# Nanobody mutations against a Geodermatophilaceae polyketide cyclase / dehydrase

The binder covered a patch of the target where hydrophobic strand residues lay between a helical stretch and loops rich in proline and acidic side chains. The target was a Geodermatophilaceae protein of the polyketide cyclase / dehydrase and lipid transport family, possibly a single domain of it. All structures were models, and their effects on binding were computed rather than measured.

Target sequence: MSSVTGTRELPERRDDVWRALAVLAPYCPVCDVSYVVTGSGRRTTFVAVPGRPEGEPPEGAPRGRIVEWVPGRVVVTSLELTPETWTTRIELADTPAGGTQVTLTITHETRAKGRLARLVHGRAARPMVAQTVESELDKVPAHVALVRGG

Starting nanobody (VHH): QVQLVESGGGLVQAGDSLTLSCAASGRISSIKSMGWFRQHPGKEREFVASIWKNVILKYYADSVKGRFTISRDDVKNMVYLQMNSLKPEDTAVYYCAANRESKVYRSAEQYDYWGQGTQVTVSS

Predicted starting complex, target first:
Amino acid sequence: MSSVTGTRELPERRDDVWRALAVLAPYCPVCDVSYVVTGSGRRTTFVAVPGRPEGEPPEGAPRGRIVEWVPGRVVVTSLELTPETWTTRIELADTPAGGTQVTLTITHETRAKGRLARLVHGRAARPMVAQTVESELDKVPAHVALVRGG
Amino acid sequence: QVQLVESGGGLVQAGDSLTLSCAASGRISSIKSMGWFRQHPGKEREFVASIWKNVILKYYADSVKGRFTISRDDVKNMVYLQMNSLKPEDTAVYYCAANRESKVYRSAEQYDYWGQGTQVTVSS
């Protein structure tokens, strides 16, 4: 198990940032990913497919679910990438200047056998998890710009 | 103008583990996905696994799901294939491949860039 947290501050209001980040769009041009969504709120499940939507999702496409949903404040998703599970937590808070602090935590788990093996495997995964946290945070301004421009 | 170089192949016994590495260089900013194919003697290249650079997405062929893990290190421009519980039928030349599109491609002819391959031999 490997868990990494990063933060960014944005000048935009929390509601605007929430609208940009707490969404599973049919196609997201910032990430170049399509989502096929079922349900709503905490009962949301989805399938994630790279690129634009083209018919039915490919067999074996990664499946995910919303694990926690607190409107305007917290969204947590779990994505199954067998044998791995990636849990992404986005938390928003107001800043004194009227902007938003975005806190992103990614937790990586694997089905390695035994407690020691899982600990060692989690350490091996840490660079990828840390790089993913930074790259996802770097994309936040583009997500916000997309919603404001559109 | 992307170069891919595989390493880590070799001779192992059934049940062993092996890690393949793929180093990418050149104009790598255009690459949207990287993956692994393998070629058994006398057969066409078959899809093994792929990973996308923009998002946390991975895809595996059914024959390797649960046994193989693909991962990446974007600072080093590396992609890895951790192969566990190896079987004689995993014997093949393994190729690293890269694509400028984010689509899920299982056909070798749809990949833009290729490495030279690395031999993996699993003896019983």
């Amino acid at each position: 198990m490997s868990s990494v947290t990063g933060t960014r501050e944005l000048p935009e209001r929390r509601d605007d940032v929430w609208r940009a980040l707490a969404v599973l769009a049919p196609y997201c041009p910032v990430c170049d990913v399509s989502y096929v969504v079922t349900g709503s709120g905490r009962r949301t499940t989805f399938v994630a497919v790279p690129g634009r939507p083209e018919g039915e999702p490919p067999e074996g496409a990664p499946r995910g679910r919303i694990v926690e949903w607190v409107p305007g404040r917290v969204v947590v998703t779990s994505l199954e990438l067998t044998p791995e599970t990636w849990t992404t937590r986005i938390e928003l808070a107001d800043t004194p200047a009227g902007g938003t602090q975005v806190t992103l935590t990614i937790t990586h788990e694997t089905r390695a056998k035994g407690r020691l093996a899982r600990l060692v495997h989690g350490r091996a995964a840490r660079p990828m998890v840390a790089q993913t946290v930074e790259s996802e945070l770097d994309k936040v301004p583009a997500h916000v710009a997309l919603v404001r421009g559109g | 103008q992307v170069q891919l170089v595989e390493s880590g192949g070799g001779l192992v016994q059934a049940g062993d583990s092996l890690t393949l590495s793929c180093a990418a260089s050149g104009r790598i900013s255009s690459i949207k996905s990287m993956g692994w194919f393998r070629q058994h003697p006398g057969k066409e290249r078959e899809f093994v696994a792929s990973i996308w650079k923009n998002v946390i997405l991975k895809y595996y062929a059914d024959s390797v799901k649960g046994r193989f893990t693909i991962s990446r290190d974007d600072v080093k421009n590396m992609v890895y294939l951790q192969m566990n519980s190896l079987k004689p039928e995993d014997t093949a030349v393994y190729y690293c491949a890269a694509n400028r599109e984010s689509k899920v491609y299982r056909s070798a002819e749809q990949y833009d860039y290729w490495g030279q391959g690395t031999q993996v031999t699993v003896s019983s």

Numbering ran sequentially along each chain, without an antibody scheme. Every mutation was in the binder, and each variant was built on and compared with the baseline, the best design up to that point.

## K32H and N54D

Together, K32H and N54D were predicted to be strongly deleterious. In the binder, CDR1 Lys32 had formed a salt bridge with target Asp32, and CDR2 Asn54 a backbone hydrogen bond with target Lys139. The variant had no reliable docking pose. Removing a positive charge and adding a negative one near an acidic loop may have been unfavorable, but the two effects could not be separated.

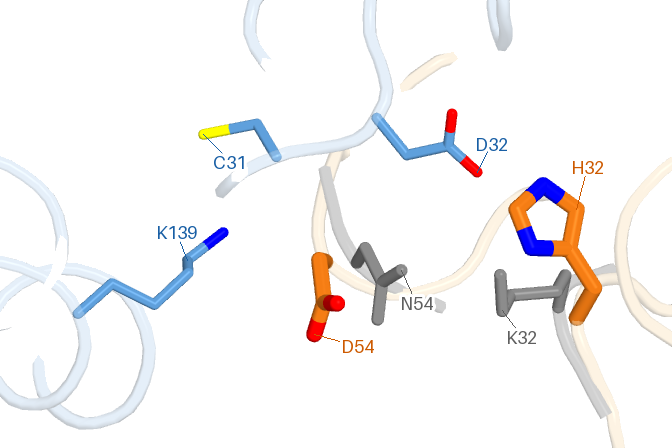
N54D and K32H are overlaid on the baseline pose near target Cys31, Asp32 and Lys139, with old side chains gray, new ones orange and target residues blue. Dashes in these pictures mark polar contacts in a single prediction; the description keeps to bonds found in a majority of the models.

## S30I and W52F

The S30I and W52F variant was predicted to be neutral and was not kept. Binder position 30 in CDR1 made no persistent contact with either side chain. In CDR2, Phe52 rested on target Pro50 as tryptophan had, suggesting that a smaller ring could serve. Binder contacts with target Cys31, Glu84 and Gln131 disappeared without an evident net cost.

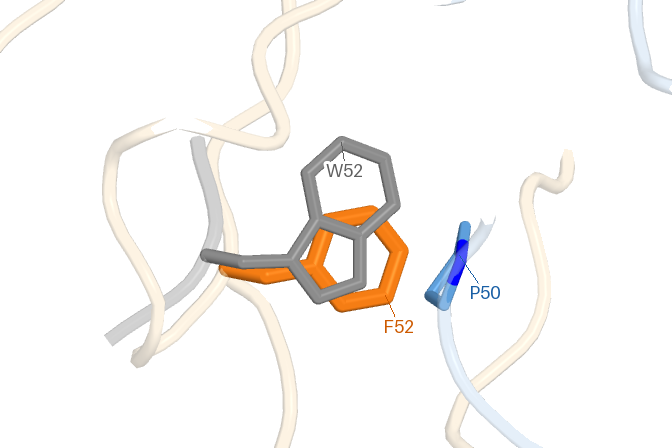
W52F is shown beside target Pro50.

## K32Y

K32Y was predicted to weaken binding. The tyrosine lay against target Asp32 and hydrogen-bonded to its side chain and backbone, but the salt bridge was gone, as was the one between binder Lys103 and target Glu54. Binder Ile56 also reached target Leu79. Neutral contacts apparently did not make up for the lost charge pairs.

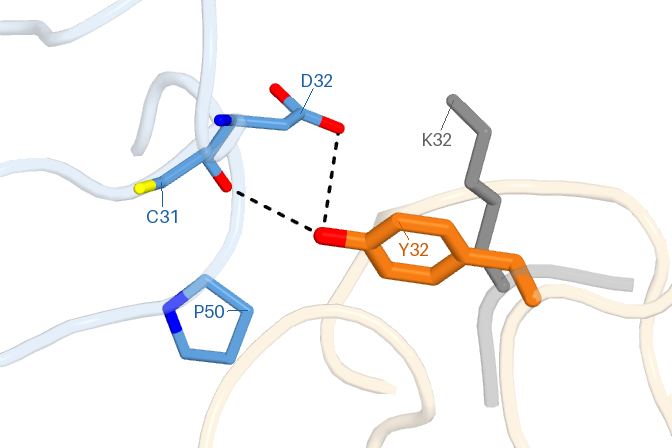
K32Y is shown with target Cys31, Asp32 and Pro50.

## I56P

The CDR2 mutation I56P was predicted to be beneficial and became the baseline. Proline kept the isoleucine's packing against target Leu81 and Trp86 and added Thr132 on the helix. Binder Ile51 and Tyr60 gained contacts with target Met128 and Thr82, respectively, while those with target Cys31 and Glu84 were lost. Proline restricts the backbone and may have held the loop in a shape suited to this hydrophobic site.

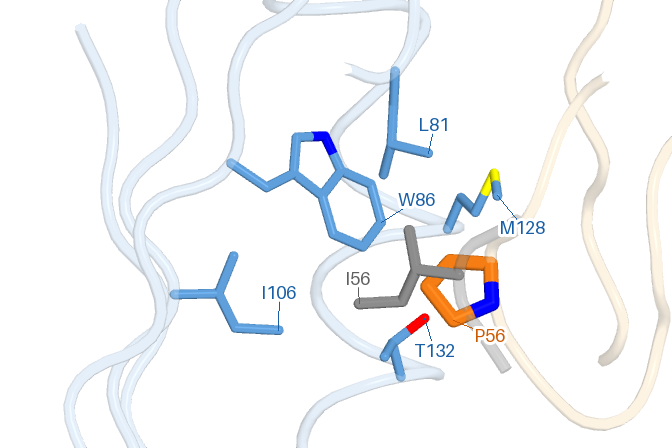
I56P is shown among target Leu81, Trp86, Met128 and Thr132.

## N54S, V55K and K58M

Combining N54S, V55K and K58M in CDR2 was predicted to strengthen binding, and all three were carried forward. Binder Ser54 kept the asparagine's backbone-mediated hydrogen bonds with target Cys31 and Lys139. Binder Lys55 packed against target Val33, as valine had, and also reached Cys31 and formed a salt bridge with Glu136. Binder Met58 retained the contact with target Met128 and added Leu81.

Lysine can lay its hydrocarbon stem over a nonpolar surface while its tip reaches an acid, and methionine suits hydrophobic neighbors. Either could have helped, but no mutation was tested alone.

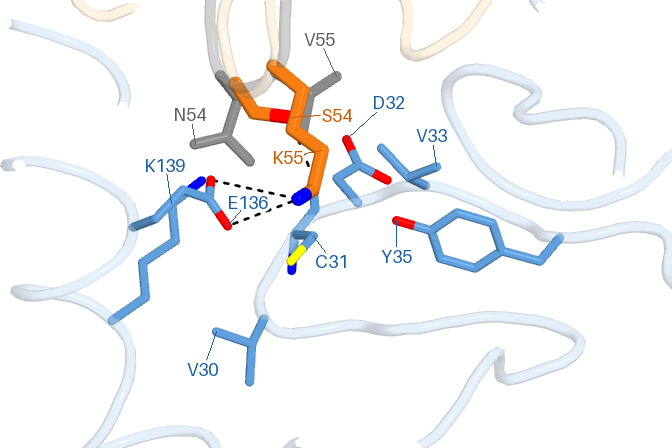
N54S and V55K are shown near target Cys31, Val33, Glu136 and Lys139.

## I51F, S54Y and Y59F

A large weakening of binding was predicted for I51F, S54Y and Y59F together. In the baseline's CDR2, Ile51 had only grazed target Met128, Ser54 had hydrogen-bonded to target Cys31 and Lys139, and Tyr59 had covered target Pro50 and the loop from Pro58 to Pro62. The variant could not be placed with confidence. Added bulk at binder position 51 or 54 was a plausible cause.

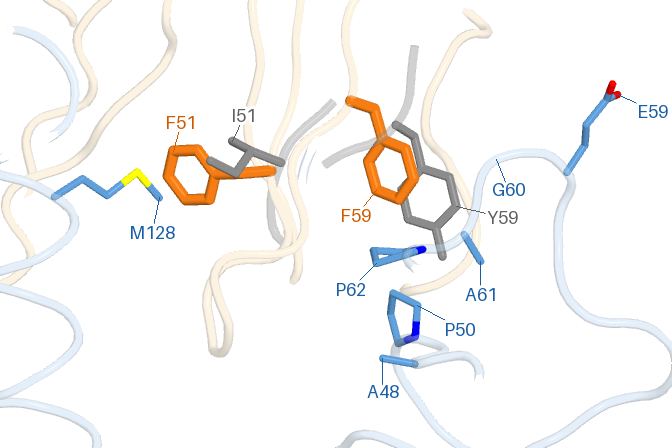
Y59F and I51F are shown with target Pro50, Ala61, Pro62 and Met128.

## I51L, M58W and V104Y

I51L, M58W and V104Y were jointly predicted to be highly deleterious. Binder Trp58 kept the methionine's partners, added target Glu84 and Trp86, and hydrogen-bonded to the backbone of target Leu81 and Thr82. However, binder Leu51 had no stable contact, and CDR3 Tyr104 lay on target Pro58 instead of Pro50. Binder Trp52 and Tyr60 also lost hydrogen bonds. The larger rings may have shifted the fit, so extra contacts at one position did not mean a better interface.

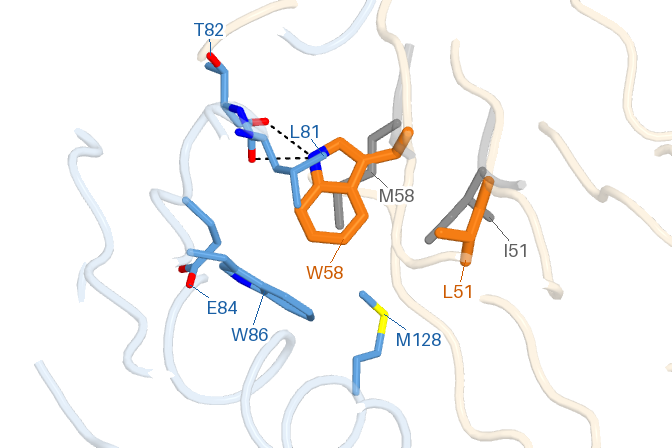
M58W and I51L are shown near target Leu81, Thr82, Trp86 and Met128.

## P56I and M58K

Reverting two residues with P56I and M58K was predicted to weaken binding sharply. Binder Pro56 had sat against target Trp86, Met128 and Thr132, and binder Met58 against target Leu81 and Met128. No dependable pose emerged without them. Since the starting design had docked with both original residues, their effect may have depended on the neighboring Ser54 and Lys55 of the binder.

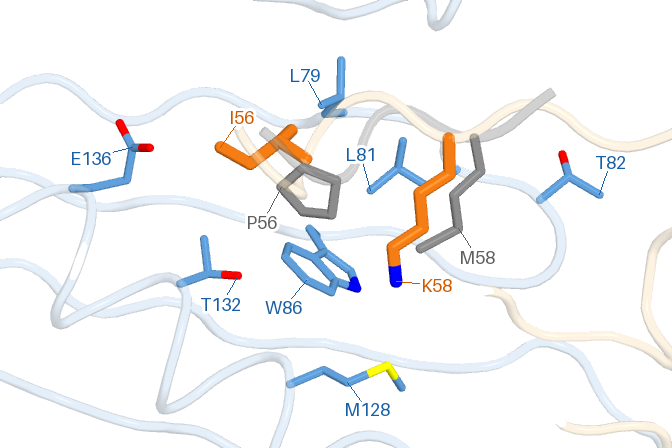
P56I and M58K are shown among target Leu81, Trp86, Met128 and Thr132.

## K32I

Weaker binding was predicted for K32I. In this comparison, both lysine and isoleucine made only marginal contact with target Asp32, so the contacts did not explain the result. Losing a positive charge near that acid could have mattered even without a close salt bridge, consistent with K32Y.

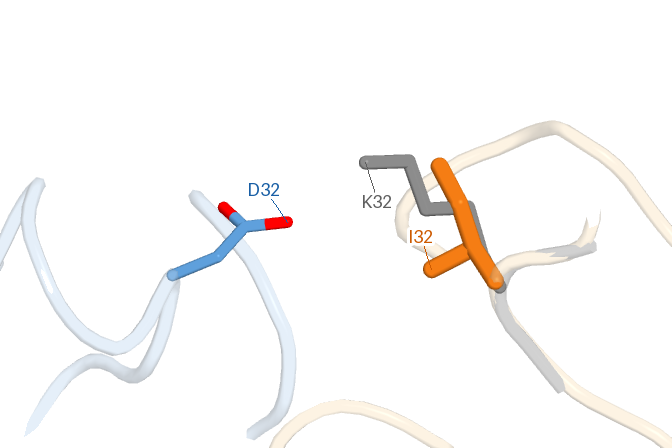
K32I is shown beside target Asp32.

## W52F and Y59F

W52F paired with Y59F was predicted to be beneficial, and the pair entered the baseline. Binder Phe52 gave up the tryptophan's hydrogen bond to the backbone of target Asp32, but still packed against Asp32 and Pro50 and added Val33. Binder Phe59 kept the tyrosine's contacts with target Pro50 and the Pro58 to Pro62 loop, while framework Thr69 gained target His121.

Nonpolar rings may have suited this proline-rich surface. W52F had earlier been part of a neutral variant and Y59F of a deleterious one, so neither could take sole credit.

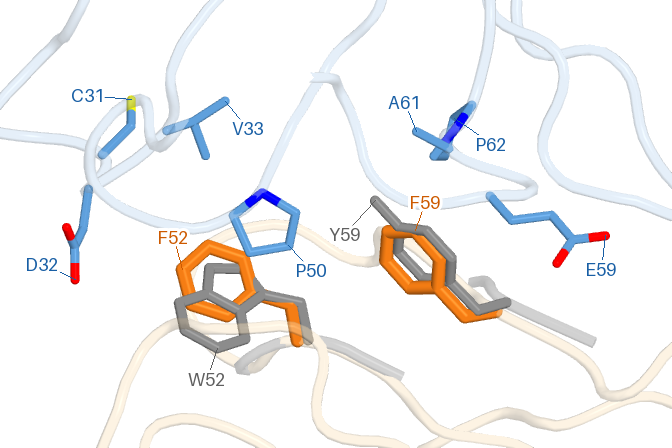
Y59F and W52F are shown with target Asp32, Val33, Pro50 and Pro62.

## S54F and S102L

For S54F with S102L, the predicted effect was severely deleterious. Binder Phe54 kept only the backbone hydrogen bond to target Lys139, losing the serine's other bonds to Lys139 and Cys31. In CDR3, Leu102 packed against target Asp32 and Pro50 in place of the serine's hydrogen bonds to Asp32 and Gly51. Bulky nonpolar groups probably fitted poorly where small polar ones had satisfied the target's polar atoms.

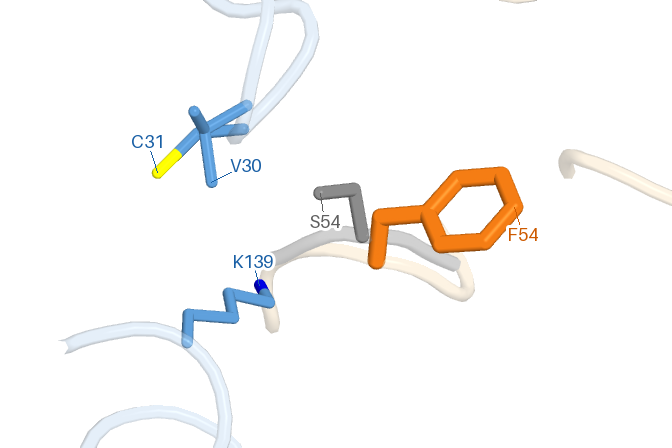
S54F is shown near target Val30, Cys31 and Lys139.

## I51P and K103S

I51P and K103S in combination were predicted to weaken binding greatly. Binder Ile51 had scarcely reached target Met128, whereas CDR3 Lys103 had packed against target Glu54 and formed a salt bridge with it. Modelling gave no trustworthy pose. Serine could not supply that charge, and proline may have distorted the base of CDR2.

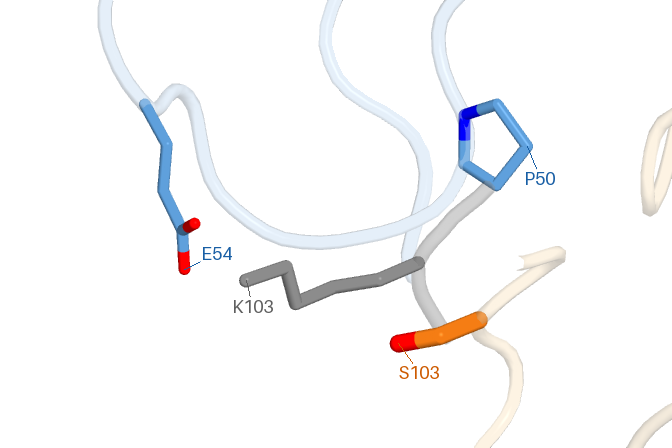
K103S is overlaid on the baseline pose near target Pro50 and Glu54.

## F52S

F52S came out as neutral in the prediction, and phenylalanine was retained. Serine only brushed target Pro50, where the ring had covered Asp32, Val33 and Pro50. Binder Ser54 and Lys55 also lost contacts, while binder Leu57 gained target Val49. The contacts did not explain this tolerance, but a ring at binder position 52 appeared dispensable.

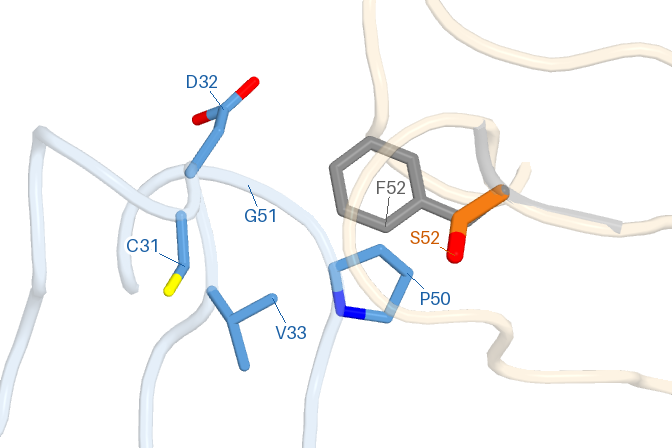
F52S is shown with target Asp32, Val33 and Pro50.

## S102D

On its own, S102D was predicted to be strongly deleterious. The serine's hydrogen bond to target Asp32 and its backbone bond to target Gly51 gave way to a faint contact with Asp32. The neighboring salt bridge from binder Lys103 to target Glu54 was also lost. Repulsion between the two aspartates probably displaced this part of CDR3.

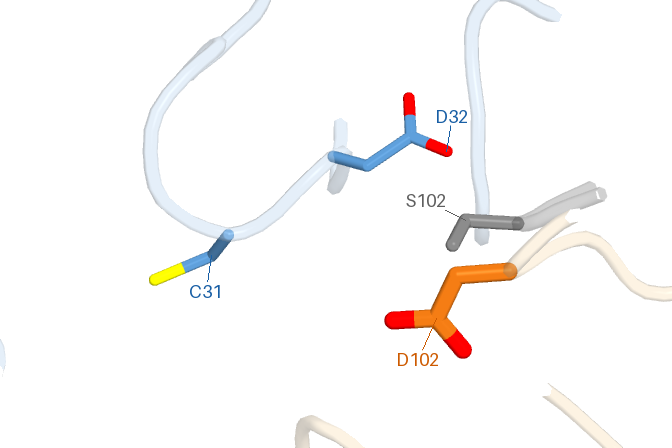
S102D is shown near target Cys31 and Asp32, with the old binder overlaid on the new pose.

## I51L

I51L was predicted to weaken binding. Both isomers made only glancing contact with target Met128, leaving the result unexplained by the interface. The beta-branched isoleucine may have supported CDR2 from within the nanobody, which would fit the poor predictions for every variant that replaced it.

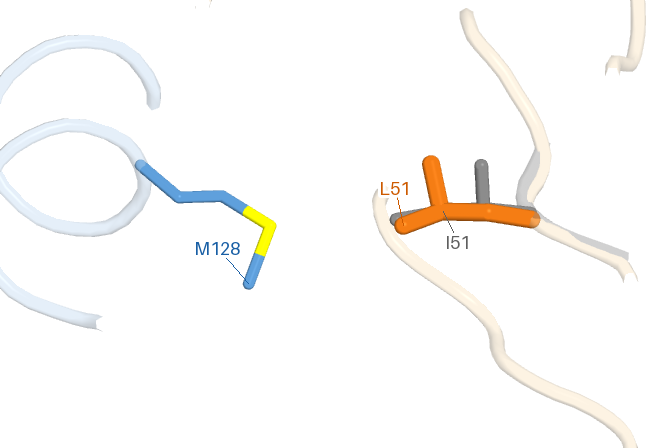
I51L is shown beside target Met128.

## K32Y, L57D and R106N

The combination of K32Y, L57D and R106N was predicted to be highly deleterious, and its pose was uncertain. Binder Lys32 had paired with target Asp32, CDR2 Leu57 had nestled among target Val33, Ala48, Pro50 and Pro62, and CDR3 Arg106 had hydrogen-bonded to the backbone of target Glu59. K32Y had already been unfavorable alone, and placing a carboxylate in the leucine's hydrophobic site probably added to the cost.

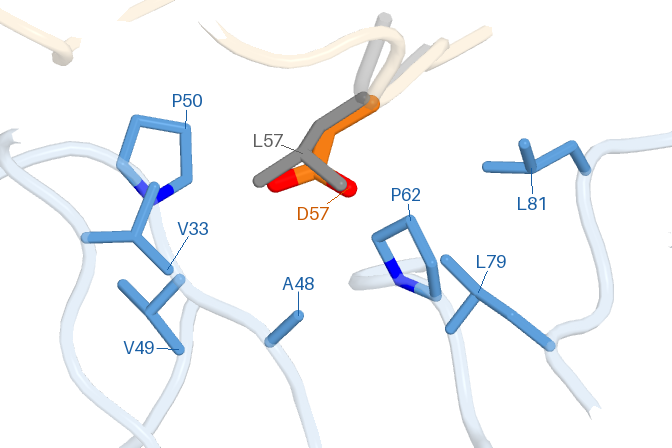
L57D is overlaid on the baseline pose among target Val33, Ala48, Pro50 and Pro62.

## The resulting design and the target's preferences

The best design carried W52F, N54S, V55K, I56P, K58M and Y59F, all in CDR2. It had a confidently modelled interface and was predicted to bind far more strongly than the starting nanobody.

Final sequence: QVQLVESGGGLVQAGDSLTLSCAASGRISSIKSMGWFRQHPGKEREFVASIFKSKPLMFYADSVKGRFTISRDDVKNMVYLQMNSLKPEDTAVYYCAANRESKVYRSAEQYDYWGQGTQVTVSS

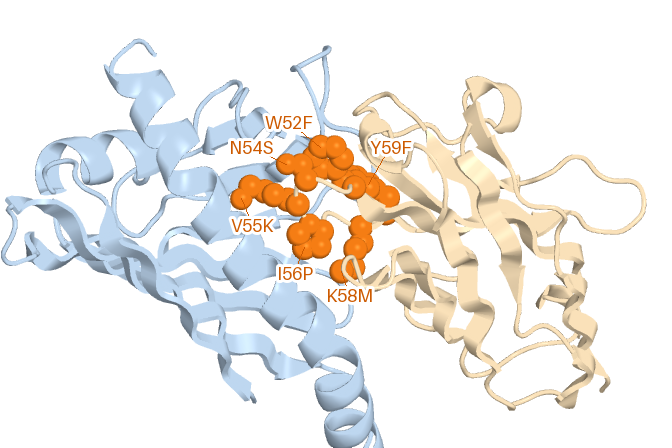
The whole final complex is shown with the target pale blue, the binder pale orange and side chains that differ from the start as orange spheres.

The predictions favored a hydrophobic center in CDR2. Binder Pro56 and Met58 covered the target's Leu81, Trp86 and Met128 patch, while binder Leu57 and Phe59 covered the surface around target Pro50 and Pro62. Binder framework residues 71 to 75 lay along the helix at target Met128 and Gln131, although they were never varied.

Around this center, the models favored positive charges facing acids: binder Lys32 with target Asp32, binder Lys55 with target Glu136, and binder Lys103 with target Glu54. Small hydrogen-bonding side chains suited binder positions 54 and 102. Isoleucine was preferred at binder position 51 despite its slight contact, whereas position 52 tolerated serine.

The clearest changes to avoid, by prediction, were an acid at binder position 102, loss of the binder's Lys32, and replacement of its Ile51. Bulky groups at binder positions 54, 58, 102 and 104, and acids at 54 and 57, also looked unfavorable, though they were tested only alongside other mutations.